# Designing a nanobody against a Lactobacillus helix-turn-helix protein

The target is a helix-turn-helix domain-containing protein from Lactobacillus.

Target sequence: MKIGQALKEERQKLGLTQEQMIKGIINKGHYSKIERGLESTSIDTLFRILLKHHIDISDFFNKVKDN

Starting nanobody, numbered sequentially along the chain: QVQLVETGGGLVQPGGSLRLSCAASGFLSRDYVRGWARQVPGKGLEWVSYIVSGHEPIYQDSVKGRFTISRDNAKSTVYLQMNSLKPEDTAVYYCATFSIDYGSGSARSSWGQGTQVTVSS

Predicted structure:
């Protein structure tokens, strides 16, 4: 699964808007493009998002590693 | 491409200390997150600690105040100082790196073979 799709799925499970997902980390316009696969994210930004929302790092990376 | 080798595991009594080292070889860019995970007997793999660039290191609640992660960039090495060890810290400890392939948008990870830490009387 692509990182953007996995982020969208985690956000939807939590019932969050895109802005709520990334508030204080990146801007919403940038994040919208990341979810759609139109822009990449840095690994540091990805970890900050996952940690902010207590998303299990191992579970997330199992979904998105090399496919 | 990145190879990771853990060292420093062993047998130690409760309350003791160990220092794990993880040396990386091969190509290693600045855009890597490095950390430690452990495989506790009878449980799944759990994260212990990671270093995120530009931020304080992050620790699992059960190890906060006892474990310290650090890095030496000149040696491409990450350390885990484990103090006040408890029997429940017994596990195989793995170091890992995480990155993103910007071309494909996929995550990449590399893992060491693990080092055994046993805390027992």
């Amino acid at each position: 699964m692509k990182i953007g799709q996995a982020l969208k799925e985690e956000r939807q499970k939590l019932g969050l808007t895109q802005e709520q997902m990334i508030k204080g980390i990146i801007n919403k316009g940038h994040y919208s493009k990341i979810e759609r696969g139109l822009e990449s994210t840095s690994i540091d930004t990805l970890f900050r998002i996952l940690l902010k929302h207590h998303i299990d790092i191992s579970d997330f990376f199992n979904k998105v590693k090399d496919n | 491409q990145v190879q990771l080798v853990e060292t420093g595991g062993g047998l130690v009594q409760p309350g003791g200390s160990l220092r794990l080292s993880c040396a990386a070889s091969g190509f290693l860019s600045r855009d890597y997150v490095r950390g430690w995970a452990r495989q506790v007997p009878g449980k799944g793999l759990e994260w212990v600690s990671y270093i995120v660039s530009g931020h304080e290191p992050i620790y699992q609640d059960s190890v906060k105040g006892r474990f310290t992660i650090s890095r030496d960039n000149a040696k491409s090495t990450v350390y885990l100082q484990m103090n006040s060890l408890k029997p429940e810290d017994t596990a195989v400890y793995y170091c890992a790196t995480f990155s993103i392939d910007y071309g494909s948008g996929s995550a990449r990870s590399s893992w060491g073979q693990g080092t055994q830490v046993t805390v027992s009387s």

All structures and effects on binding described here are computed, not measured.

## CDR3 and the hydrophobic face

Trial 1 makes three mutations in the nanobody's CDR3, F98→Y, S106→Q and R108→Y, and predicted affinity is essentially unchanged. Y98 keeps the phenylalanine's contacts with target I43, F47 and F61 and adds I57. Q106 trades target D66 for N67, while Y108 only grazes F61. Losses elsewhere, including a hydrogen bond to target K2, may cancel any gain. The starting nanobody remains the current lead.

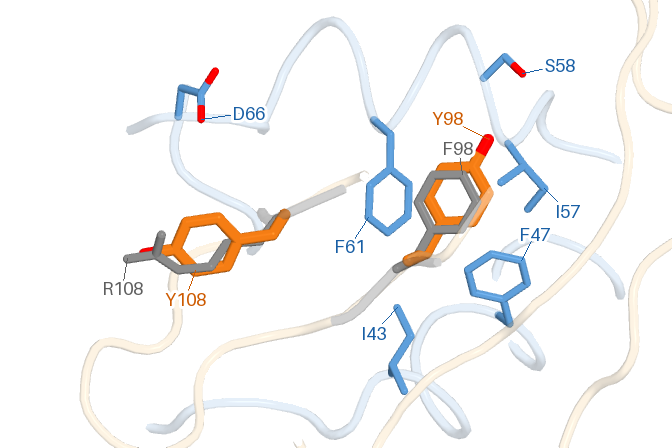
F98→Y and R108→Y near target I43, F47 and F61, with old side chains gray, new ones orange and target residues blue. Here and below, any dashes link polar atoms that lie close in one sampled model; the discussion ignores those that don't recur across predictions.

Trial 2 combines V33→F in CDR1 with G105→R and S109→N in CDR3. Predicted binding is weaker. V33 rests against target I43 and F47, where a phenyl ring may be too bulky, but the variant has no reliably modelled pose, and no single mutation can be blamed.

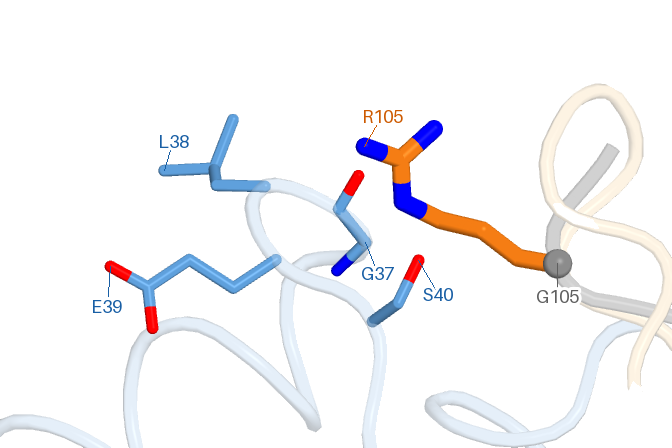
G105→R beside target G37, L38, E39 and S40.

With F98→V and S106→I in trial 3, predicted affinity decreases. The new contacts are uncertain, although valine is probably too short to span target I43, F47 and F61 as the aromatic ring does.

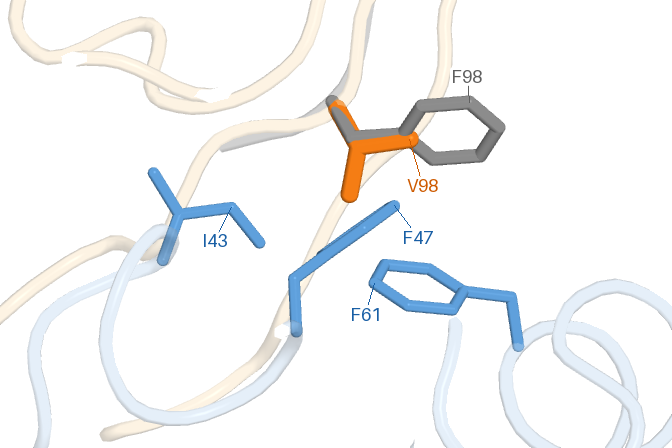
F98→V, overlaid on the current lead's pose, with target I43, F47 and F61.

Trial 4 tests S106→T alone, and predicted affinity increases. Threonine retains the serine's contact with target D66 and also reaches V64. Its extra methyl group plausibly adds nonpolar packing without sacrificing the hydroxyl. This variant becomes the current lead.

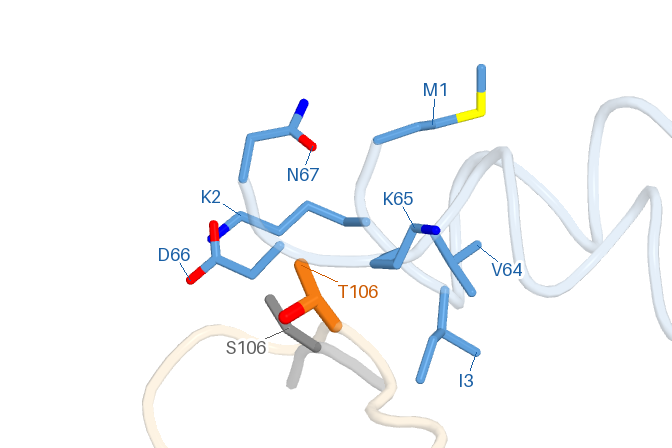
S106→T among target K2, I3, V64 and D66.

Trial 5 pairs Y50→D in CDR2 with Y102→F in CDR3, and predicted binding is much weaker. In the current lead, Y50 covers target F47 and I57, and Y102 touches target S40. The variant cannot be placed with confidence. Replacing a ring with a carboxylate on a hydrophobic surface is the likelier cause, since burying a charge strips away its water.

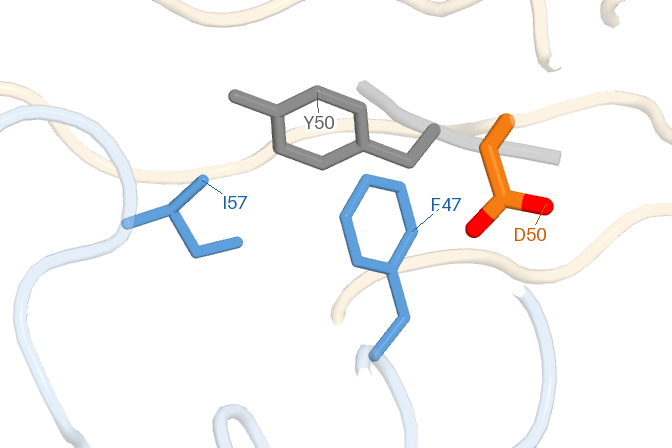
Y50→D facing target F47 and I57.

In trial 6, Y50→K, S53→G and F98→P together decrease predicted affinity sharply. Two rings that lie against target F47 disappear, along with the serine side chain beside target D44, and proline may also distort the base of CDR3. No dependable pose emerges to distinguish these explanations.

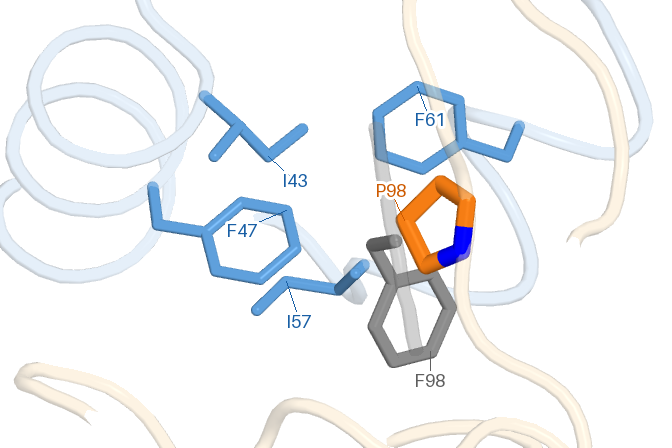
F98→P opposite target I43, F47, I57 and F61.

Trial 7 introduces I100→Y, S104→K and T106→L. Predicted binding is far weaker. In the current lead, I100 nestles among target I3, T41 and I43, S104 makes a backbone hydrogen bond to target K2, and T106 meets target V64 and D66. Three larger side chains may keep the loop from seating, though their positions cannot be modelled reliably.

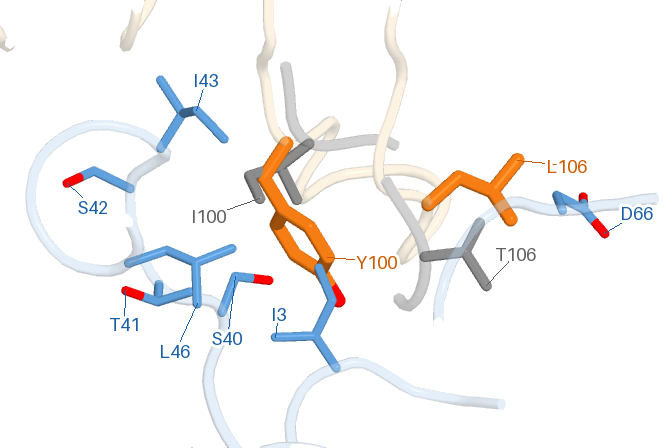
I100→Y and T106→L, overlaid on the current lead's pose, near target I3, T41, I43 and D66.

## CDR2 and the helix bearing D44 and R48

Trial 8 makes Y32→F and S53→V, with little effect on predicted affinity. Either ring at CDR1 position 32 only brushes target I43 and D44, and V53 leans on target D44 as serine does. Neither hydroxyl appears essential.

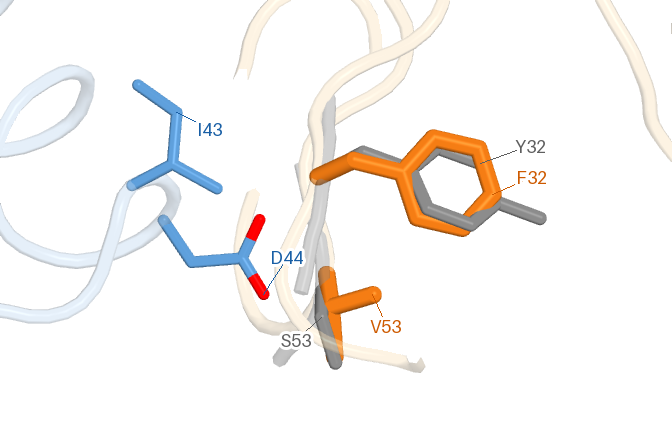
Y32→F and S53→V beside target I43 and D44.

Predicted binding holds steady with G54→S in trial 9. Neither glycine nor serine makes a lasting contact with the target here, so the current lead keeps its glycine.

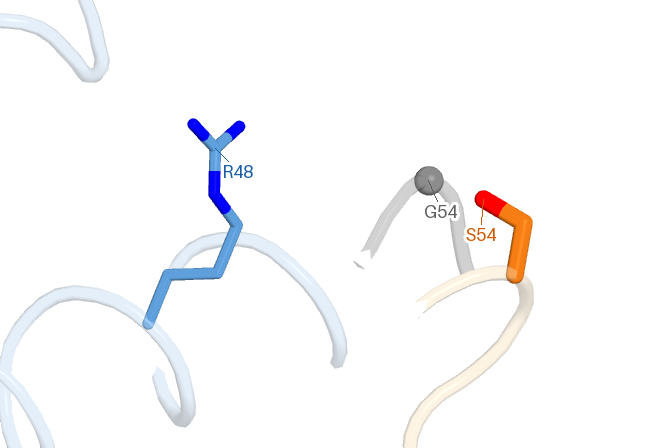
G54→S with target R48.

Trial 10 combines V52→L and I58→R, and predicted affinity increases greatly. The longer L52 keeps target D44 and F47 and extends to R48. R58 lies against target L51, which the isoleucine hardly reaches. Two unmutated binder residues also engage: G54 forms a backbone hydrogen bond to target D44, and E56 a salt bridge with target R48.

A better-seated CDR2 seems to outweigh placing R58 near the like charge of target R48, although the two mutations' contributions cannot be separated. Both enter the current lead.

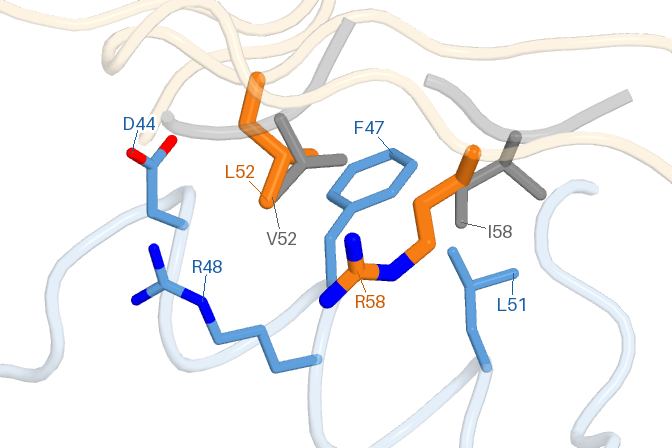
V52→L and I58→R along target D44, F47, R48 and L51.

## The rim and the aromatic centre

Trial 11 tests G105→Y with S109→D, and predicted binding is weaker. Y105 preserves the backbone hydrogen bond with target I3 and adds contacts with G37 and S40. D109 forms a salt bridge with target K65, where serine only skims F61. These apparent gains do not explain the decrease.

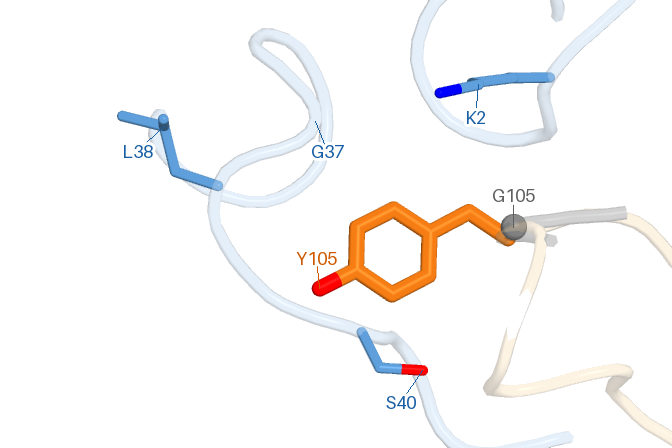
G105→Y near target K2, G37, L38 and S40.

Trial 12 brings together R34→M, G54→S and F98→Y. Predicted binding is stronger, and all three join the current lead. The contacts offer no clear reason: CDR1 position 34 has no steady target partner before or after, S54 keeps the backbone hydrogen bond to target D44, and Y98 covers target I43, F47, I57 and F61 just as F98 does. An indirect effect on loop shape is possible, but no one mutation can take the credit.

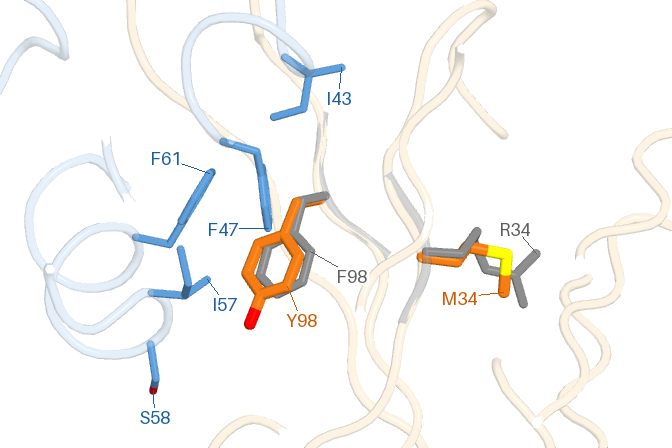
F98→Y and R34→M with target I43, F47, I57 and F61.

In trial 13, S54→R leaves predicted affinity about the same and is not kept. The hydrogen bond to target D44 uses the binder's backbone, which may explain why such a different side chain is tolerated. Elsewhere, binder W111 gains target S58, while binder Y98 loses target I43.

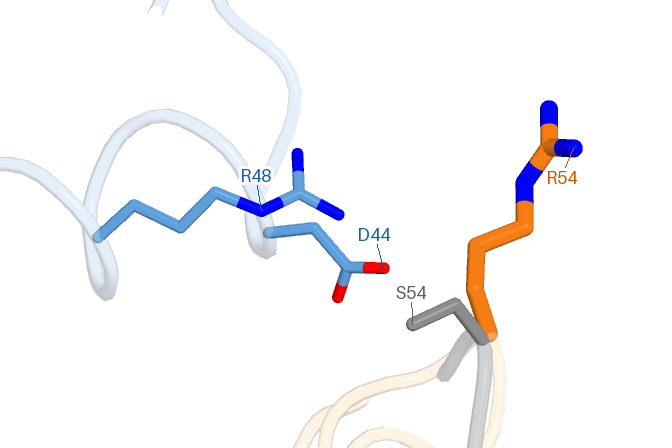
S54→R beside target D44 and R48.

## CDR3 and the patch around F61 and V64

Trial 14 makes G105→Y, A107→L and S109→D, without appreciably changing predicted binding. A107 touches target F61 and shares a backbone hydrogen bond with V64. Leucine reaches target I3, L46, F60, F61 and V64, but that bond is lost. Y105 exchanges the hydrogen bond with target I3 for one to T41, and D109 pairs with target K65. Gains and losses appear to balance, and the current lead stands.

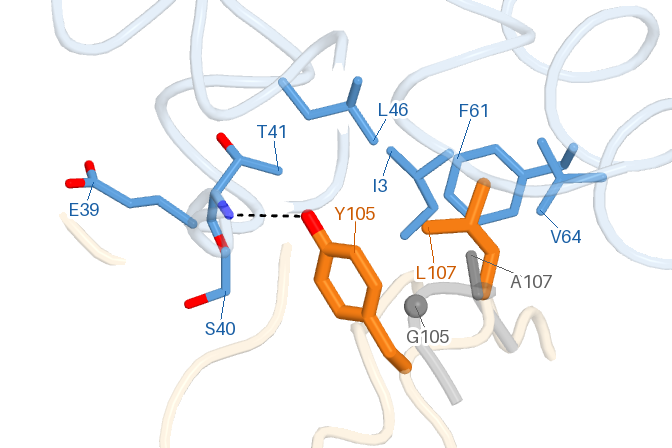
A107→L and G105→Y among target I3, S40, T41, L46, F61 and V64.

Trial 15 isolates A107→L, and predicted affinity decreases. Leucine reaches the same hydrophobic cluster, this time keeping the bond to target V64. However, binder G105 loses its hydrogen bond with target I3, and binder Y98 loses target I43. The added bulk may shift the surrounding loop at a cost greater than the new packing repays.

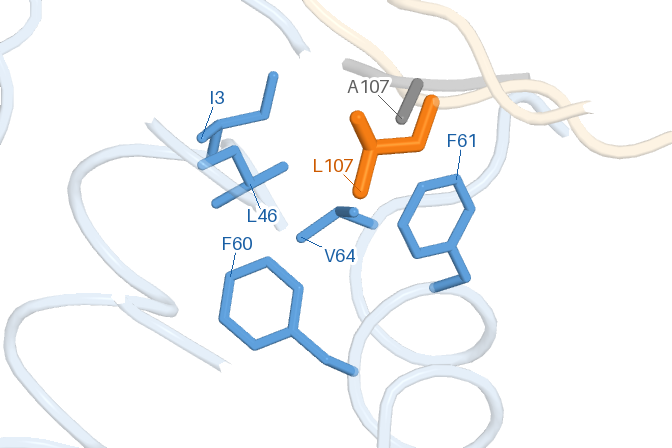
A107→L against target I3, L46, F60, F61 and V64.

When trial 16 pairs A107→L with S109→D, predicted affinity stays level with the current lead, and neither is adopted. Leucine packs as before, though hydrogen bonds to target V64 and K2 are lost. D109 touches target F61 and forms a salt bridge with K65, which serine scarcely meets. Comparison with trial 15 suggests that the aspartate offsets the leucine's cost, perhaps through this charge pair.

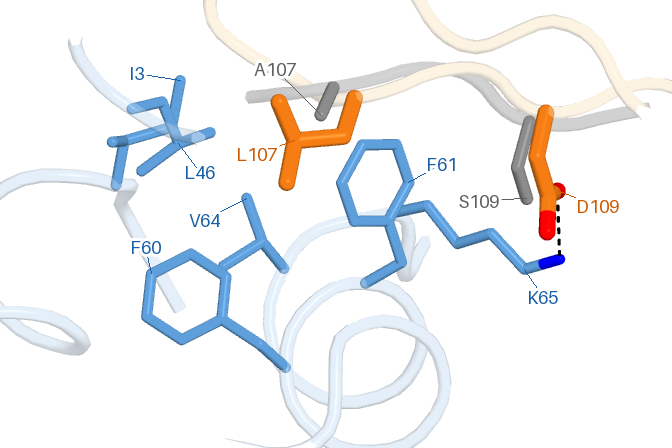
A107→L and S109→D near target I3, F61, V64 and K65.

Trial 17 combines Y32→S, S99→T and A107→L, giving weaker predicted binding. Binder positions 32 and 99 remain in only glancing contact with target I43, and leucine again enters the hydrophobic cluster. The result agrees with trial 15, but here no lost contact accounts for it.

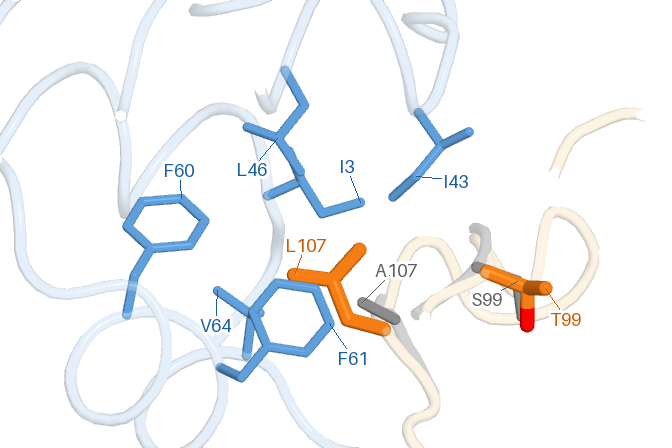
A107→L and S99→T with target I3, I43, L46, F61 and V64.

## The interface as a whole

The best design is that of trial 12, whose predicted binding is far stronger than the starting nanobody's and whose interface is modelled with confidence. It carries R34→M, V52→L, G54→S, I58→R, F98→Y and S106→T.

Final sequence: QVQLVETGGGLVQPGGSLRLSCAASGFLSRDYVMGWARQVPGKGLEWVSYILSSHEPRYQDSVKGRFTISRDNAKSTVYLQMNSLKPEDTAVYYCATYSIDYGSGTARSSWGQGTQVTVSS

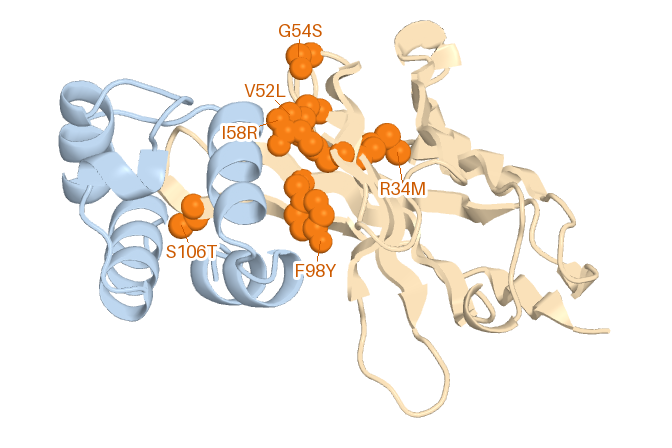
The final complex, with the target pale blue, the binder pale orange and side chains that differ from the start as orange spheres.

The predictions favor a binder that covers the target's hydrophobic I43, F47, I57 and F61 with aromatic rings at positions 50 and 98, supported by aliphatic V33 and I100. In CDR2, they favor L52 together with R58, accompanied by backbone hydrogen bonds to target D44 and an acidic E56 opposite target R48. In CDR3, they favor threonine at 106 and compact G105 and A107, whose backbones pair with target I3 and V64.

Predicted affinity falls in combinations that put a charge at binder position 50, remove the ring at 98, or enlarge 33 or 100. Leucine at 107 is also best avoided: despite touching more of the target, it only breaks even in the predictions when D109 accompanies it.